Reshaping a small binder for holo-[acyl-carrier-protein] synthase

The surface this binder covers is mostly a sheet of strands, with adjoining loops, on the bacterial enzyme holo-[acyl-carrier-protein] synthase. The binder, a 66-residue miniprotein, lays its second and third helices across it. All structures and changes in binding described here come from computation, and none has been measured.

Target sequence: MQTAHIGTDIIEISRIRKAIKAHSQRILNKIFTKREQEYCLSLTNPYPSFAARFAAKEAVAKALGTGIGKVVRWKDIEILKSSKHPEVYLPERVYKELGISKVLLSISHSREYATAVAVTLI

Starting binder: MSAEERAAIKAKAAVVRDLLRQAIADKKFSKKETRAVGEHLLAAIAFGSMEGLENLESLLQELLKQ

Co-folded model of the target and the binder:
Amino acid sequence: MQTAHIGTDIIEISRIRKAIKAHSQRILNKIFTKREQEYCLSLTNPYPSFAARFAAKEAVAKALGTGIGKVVRWKDIEILKSSKHPEVYLPERVYKELGISKVLLSISHSREYATAVAVTLI
Amino acid sequence: MSAEERAAIKAKAAVVRDLLRQAIADKKFSKKETRAVGEHLLAAIAFGSMEGLENLESLLQELLKQ
Repeated sequence: MQTAHIGTDIIEISRIRKAIKAHSQRILNKIFTKREQEYCLSLTNPYPSFAARFAAKEAVAKALGTGIGKVVRWKDIEILKSSKHPEVYLPERVYKELGISKVLLSISHSREYATAVAVTLI
Repeated sequence: MSAEERAAIKAKAAVVRDLLRQAIADKKFSKKETRAVGEHLLAAIAFGSMEGLENLESLLQELLKQ
């Protein structure tokens, strides 16, 4: 009985750092919400947290079956830290259109890599 | 990383591995999906990331409630 769909992604943190340094606010505003930017930039080293959110958005989009595009855009997927772990926020239309009840997310990173797995629940 | 931290990582990894085994037995994942979650677990272990293991633990616990 299929009850879940899964997506995963891994990224080198240096790739995200280089892209942000090359394009500064433009890339930040394209990919990350203001709340995500405020959190990450509050950290001494923001790049692992940016990379983790990038990987998480890719993983969520794969789990939704849409990828990042017209149906689900970068900033439609918001990754915010609750008290202990990351949580996924999506527009109500995405839940309704795709017939999902919840998205579960796990993120891990080192100094070099960030990886995420996302699971959708019907 | 200290010997205590390594032991804690190993112990948590064992717990997470058991949860993954339960999710597989409950047919929560296809074979391809099992591989993907397993790779995420291995990455968290290789990263030495207690937070990563705790995140995956929480995900699997929630999935198993469904």

Each round makes one or two swaps in the template, meaning the best binder so far, and is judged against it.

What happens with histidine in place of Phe47 and leucine in place of Ser58? Result: the pair is predicted to weaken binding sharply. Phe47, in helix 2, spreads over the target's Ser108, His109, Ser110, Tyr113 and Thr115, whereas the smaller, more polar histidine keeps only His109. In helix 3, Leu58 gives up the serine's contact with target His85. Binder Asn55 and Leu56 also lose hydrogen bonds, and either swap could be responsible.

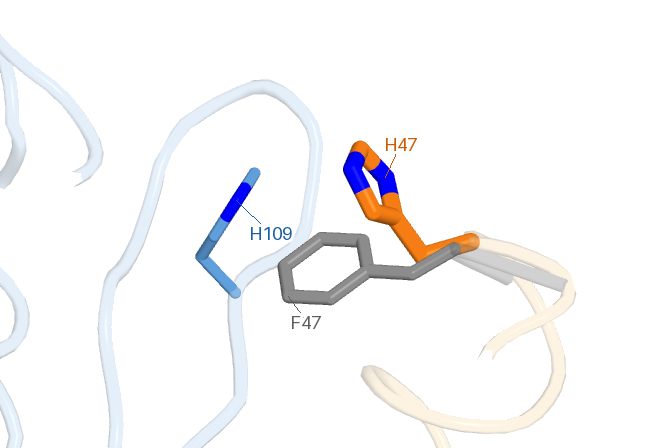
Histidine in place of Phe47 near target His109, with the old binder laid onto the new pose, the old side chain gray, the new one orange and target residues blue. The close-ups each come from a single predicted structure, whose polar contacts are dashed; the text goes by what most predictions agree on, which may be fewer bonds.

How does the binder fare with phenylalanine in place of His40 and isoleucine in place of Phe47? Result: binding is predicted to weaken greatly. His40, in helix 2, hydrogen-bonds to the target's Ser106 and nestles against Ile107, Thr115, Ala116 and Val117. Phenylalanine cannot make that bond, and isoleucine lacks the flat ring of Phe47. The variant has no reliable modelled position, so these explanations remain inferences.

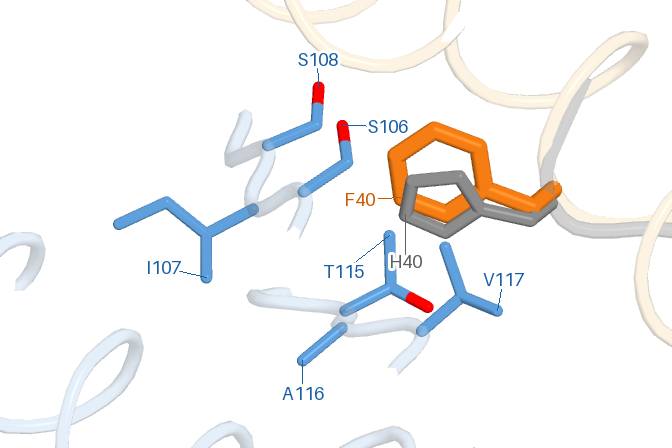
Phenylalanine in place of His40, with target Ser106 to Ser108 and Thr115 to Val117.

What about asparagine in place of Gln66, at the binder's tail? Result: predicted binding is essentially unchanged. Glutamine rests against the target's Leu121, while the shorter asparagine only grazes Leu121 and Met1, suggesting that this contact contributes little.

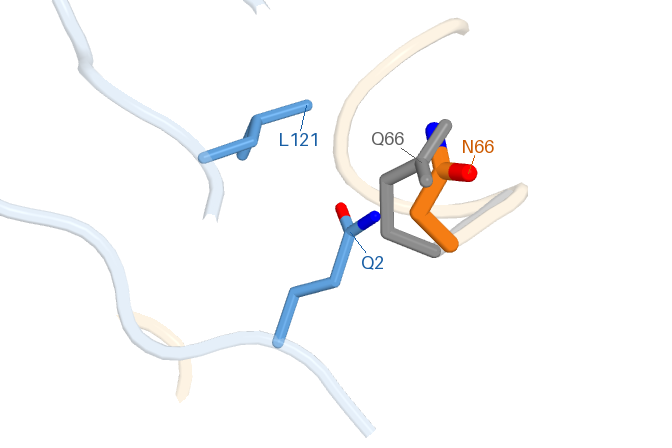
Asparagine in place of Gln66, near target Gln2 and Leu121.

What follows from leucine in place of Glu51 and aspartate in place of Asn55, both in helix 3? Result: together they are predicted to weaken binding severely. Glu51 forms a salt bridge with the target's Lys81, which leucine cannot do. Asn55 lies against target Pro86 and Ser106 and hydrogen-bonds to the backbone of Ile107, and aspartate lacks its hydrogen-donating amide. Either loss may matter, but the variant cannot be placed with confidence.

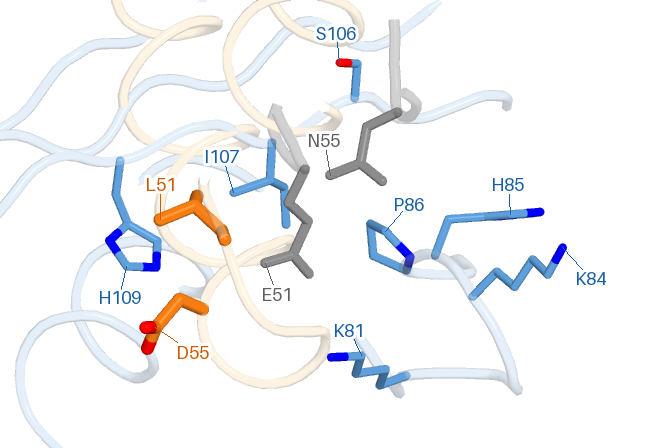
Leucine in place of Glu51 and aspartate in place of Asn55, laid onto the earlier design's pose near target Lys81, Pro86, Ser106 and Ile107.

Does anything change with isoleucine in place of Phe29 and serine in place of Ala43? Result: this combination is predicted to weaken binding. Phe29, in the loop before helix 2, brushes the target's Val119, and isoleucine makes no lasting contact. Position 43, in helix 2, skims target Thr115 with either side chain. Such faint contacts do little to explain the decline.

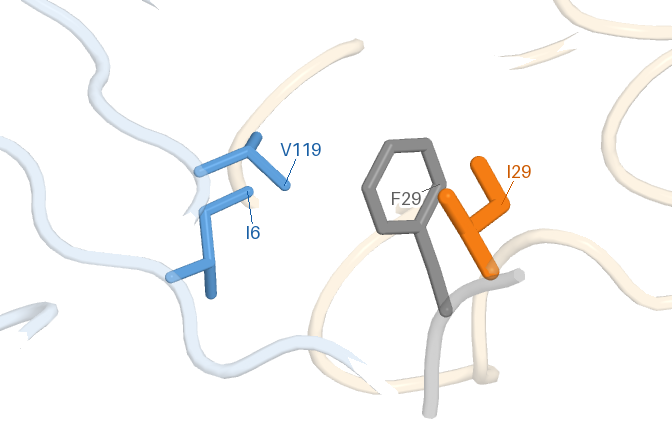
Isoleucine in place of Phe29, near target Ile6 and Val119.

What does alanine in place of Leu63 do? Result: this swap alone is predicted to weaken binding substantially. Near the end of helix 3, leucine lightly meets the target's Leu104, Val119 and Leu121, while alanine just reaches Leu104. Nonpolar bulk here probably shields that greasy patch or supports the binder's own fold.

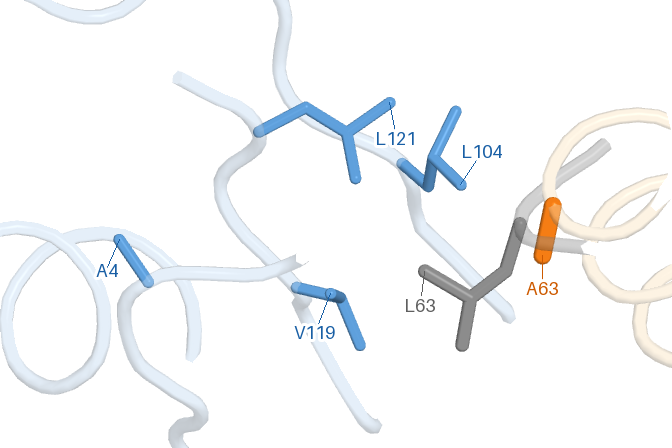
Alanine in place of Leu63, near target Leu104, Val119 and Leu121.

And isoleucine in place of Glu33, in helix 2? Result: it is predicted to strengthen binding. Glutamate lies against the target's Ile6, and isoleucine covers both Ile6 and Ala4. A hydrocarbon side chain likely suits these nonpolar neighbors better than a charge does. Binder Ala36 also gains contact with target Ile6, and Leu63 settles against Leu104 and Leu121, though Leu59 leaves Val119. Ile33 joins the template.

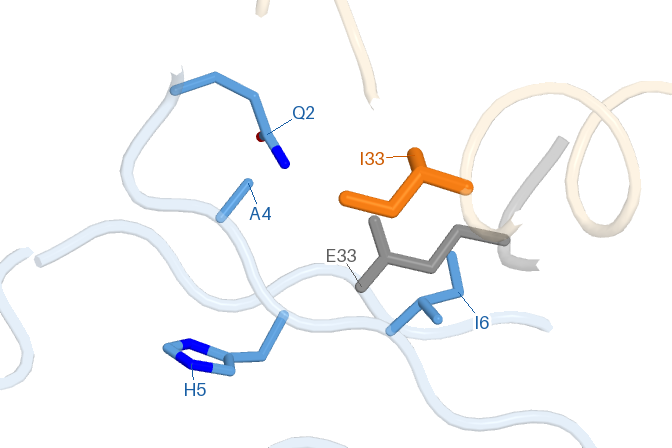
Isoleucine in place of Glu33, with target Gln2, Ala4, His5 and Ile6.

What is the effect of tryptophan in place of Phe47? Result: the larger ring is predicted to weaken binding. It keeps the phenylalanine's partners and adds the target's Ile10, but binder Leu56 loses its packing against target Ser106, and Leu63 parts from Leu121. The extra bulk may nudge helix 3 out of position in this template.

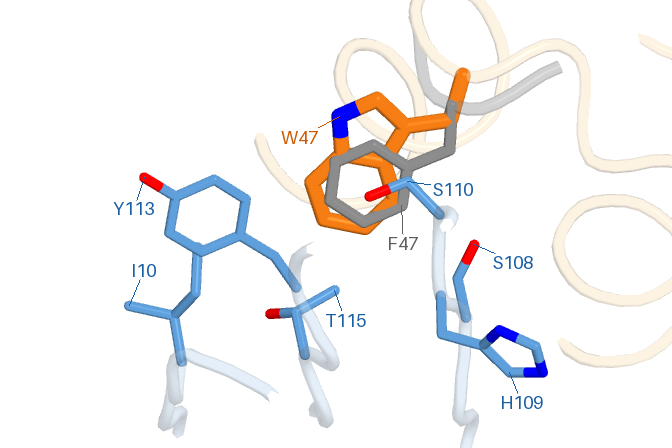
Tryptophan in place of Phe47, among target Ile10, Ser108 to Ser110, Tyr113 and Thr115.

Where do aspartate in place of Leu63 and histidine in place of Gln66 lead? Result: they are predicted to weaken binding by a wide margin. Leucine's snug fit against the target's Leu104 and Leu121 dwindles to glancing contact, and position 66 shifts from Leu121 to Met1. A charge beside nonpolar side chains is a plausible cause, consistent with the alanine round, although histidine may contribute.

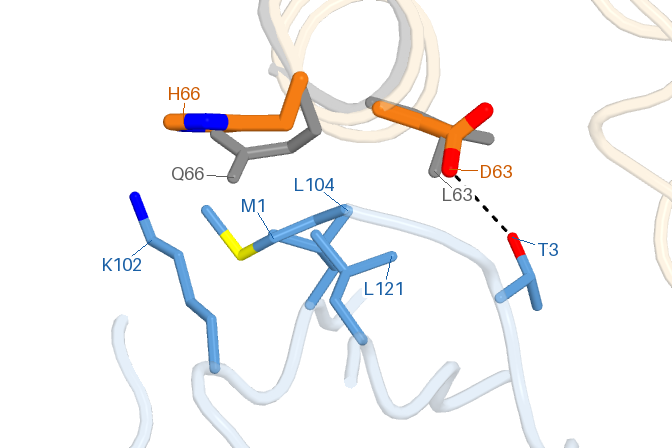
Aspartate in place of Leu63 and histidine in place of Gln66, near target Met1, Leu104 and Leu121.

How about aspartate in place of Ser49, in the loop between helices 2 and 3? Result: the swap is predicted to strengthen binding. In the current template, serine only skims the target's Ser108 and His109. Aspartate sits against Ser108 and hydrogen-bonds to it and to the backbone of His109. Its carboxylate is a good acceptor and probably anchors the loop. Binder Phe29 also meets target Thr3, while Ile33 slips off Ala4 and Leu63 off Leu121. The template now carries Ile33 and Asp49.

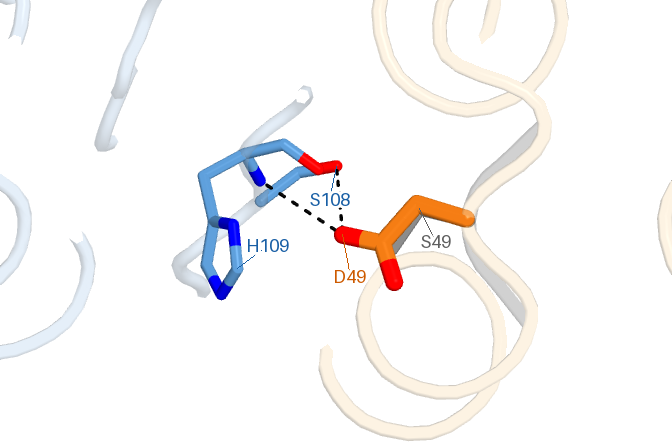
Aspartate in place of Ser49, beside target Ser108 and His109.

What comes of proline in place of Lys28 and tyrosine in place of Phe47? Result: predicted binding stays about level. Proline, in the loop before helix 2, loses the lysine's backbone hydrogen bond to the target's Thr3. Tyrosine keeps all the phenylalanine's partners, so the site appears to accept an added hydroxyl. The template stands.

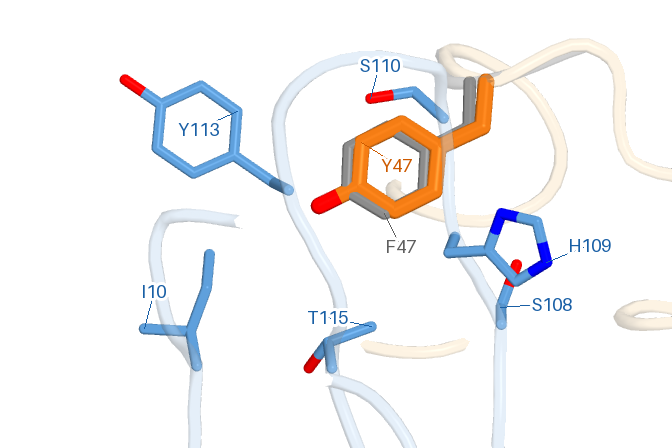
Tyrosine in place of Phe47, among target Ile10, Ser108 to Ser110, Tyr113 and Thr115.

Does glycine in place of Lys27, in the same loop as Lys28, make a difference? Result: no appreciable change in binding is predicted. Neither residue holds a lasting contact with the target, which fits that outcome.

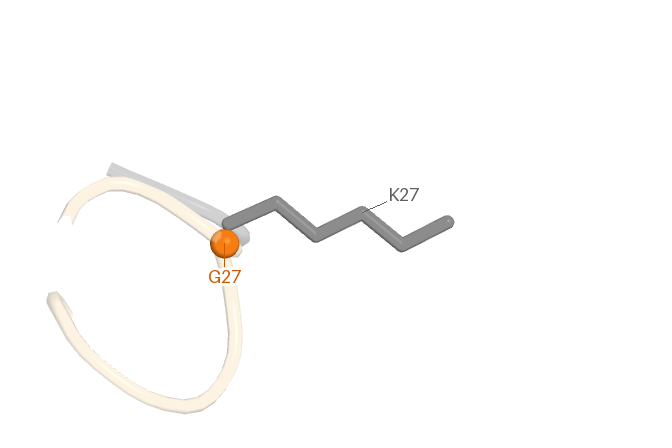
Glycine in place of Lys27, with no target residue close enough to be drawn.

What does tryptophan in place of Phe47 do now that Asp49 is present? Result: it is predicted to leave binding much as it was. The ring again adds the target's Ile10, but this time binder Leu56 keeps its packing and Leu63 regains target Leu121. The same swap can evidently play out differently in another template. Phe47 stays.

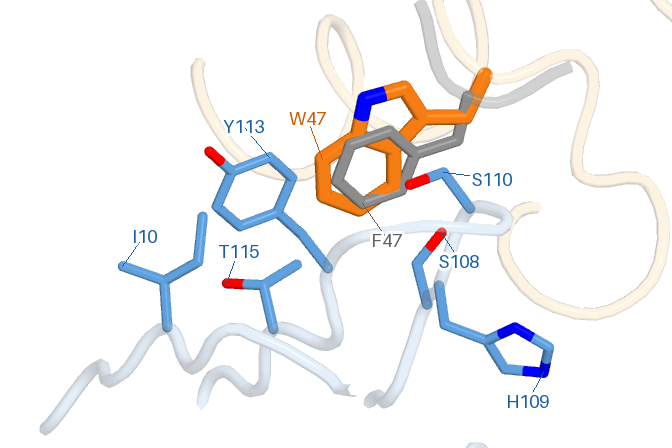
Tryptophan in place of Phe47, with target Ile10, Ser108 to Ser110, Tyr113 and Thr115.

What if the binder takes tyrosine in place of Leu63 and glutamate in place of Gln66? Result: the pair is predicted neither to strengthen nor to weaken binding noticeably. Tyrosine extends the leucine's contact with the target's Leu104 to Leu121. Glutamate keeps Leu121, leaves Met1 and forms a salt bridge with Lys102. Exposed salt bridges often add little, and the ring may simply supply the bulk that leucine did. Neither swap is kept.

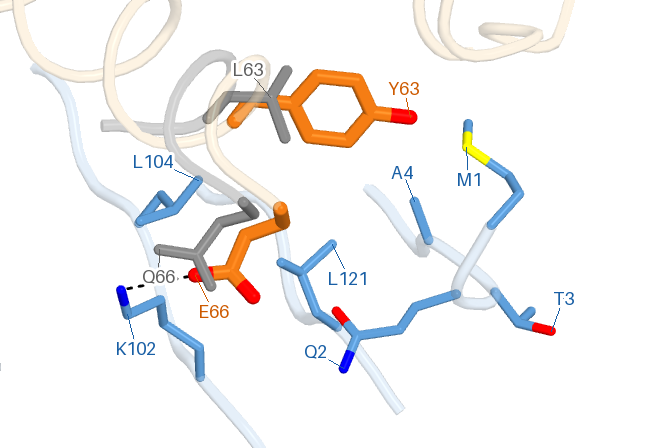
Tyrosine in place of Leu63 and glutamate in place of Gln66, near target Lys102, Leu104 and Leu121.

How do tryptophan in place of Phe47 and glutamate in place of Asp49 work together? Result: binding is predicted to weaken markedly. Tryptophan alone was neutral in this template, which points to glutamate or to the combination. Glu49 keeps the aspartate's hydrogen bonds to the target's Ser108 and His109, and Trp47 keeps the phenylalanine's partners without reaching Ile10. These contacts do not account for the drop, though the longer acid may be harder to hold in place.

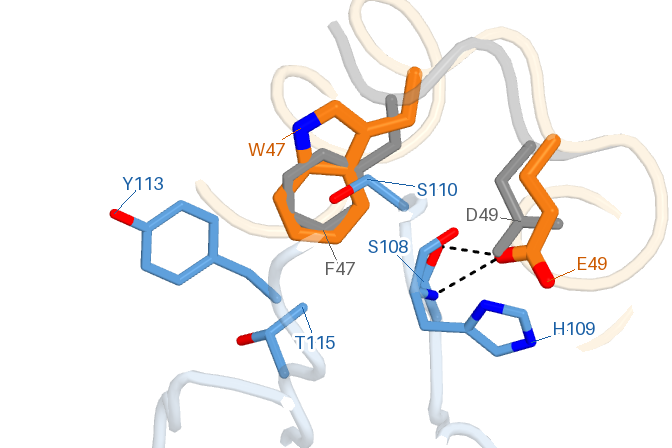
Tryptophan in place of Phe47 and glutamate in place of Asp49, with target Ser108 to Ser110, Tyr113 and Thr115.

What happens with tyrosine in place of Phe29 and alanine in place of Leu42? Result: these swaps are predicted to strengthen binding. The ring at 29 moves from the target's Thr3 to Gln2 and Ala4. Binder Lys28 gains a backbone-to-backbone hydrogen bond with target Gln2, and Ile33 regains Ala4. Position 42, in helix 2, has no lasting target contact before or after. A better fit along the start of the target chain is plausible, but neither swap is tested alone. Both enter the template.

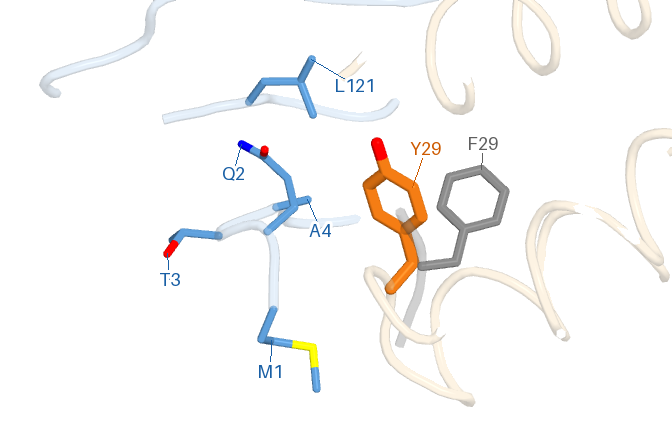
Tyrosine in place of Phe29, near target Met1 to Ala4 and Leu121.

That variant is the best overall. It carries Tyr29, Ile33, Ala42 and Asp49, has a confidently modelled interface, and is predicted to bind far more strongly than the starting design.

Final binder: MSAEERAAIKAKAAVVRDLLRQAIADKKYSKKITRAVGEHLAAAIAFGDMEGLENLESLLQELLKQ

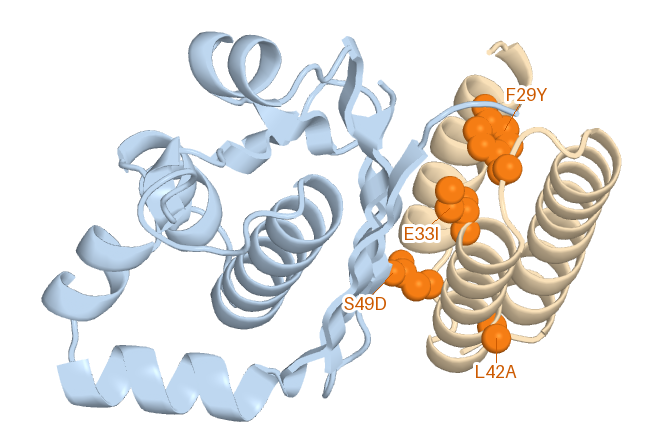
The whole final complex, with the target pale blue, the binder pale orange and side chains that differ from the start as orange spheres.

For this target, the predictions favor nonpolar cover over its hydrophobic patches: isoleucine at binder position 33 against target Ala4 and Ile6, and a bulky residue at 63 by target Leu104, where binder Leu59 also sits. They favor an aromatic ring at 47 over the target's Ser108 to Ser110, Tyr113 and Thr115. Phenylalanine serves well, while tyrosine and tryptophan bring no gain. A ring also seems to suit binder position 29, though that evidence comes from paired swaps.

Between the patches, the predictions favor well-placed polar groups, notably aspartate at binder position 49 for target Ser108 and the His109 backbone. Binder His40, Glu51 and Asn55, which bond to target Ser106, Lys81 and Ile107 respectively, look worth keeping, although each is changed only within a pair. Binder positions 27 and 66 appear tolerant. The choices to avoid are alanine at 63 and, on the evidence of paired swaps, aspartate at 63, histidine or isoleucine at 47, and glutamate at 49 alongside Trp47.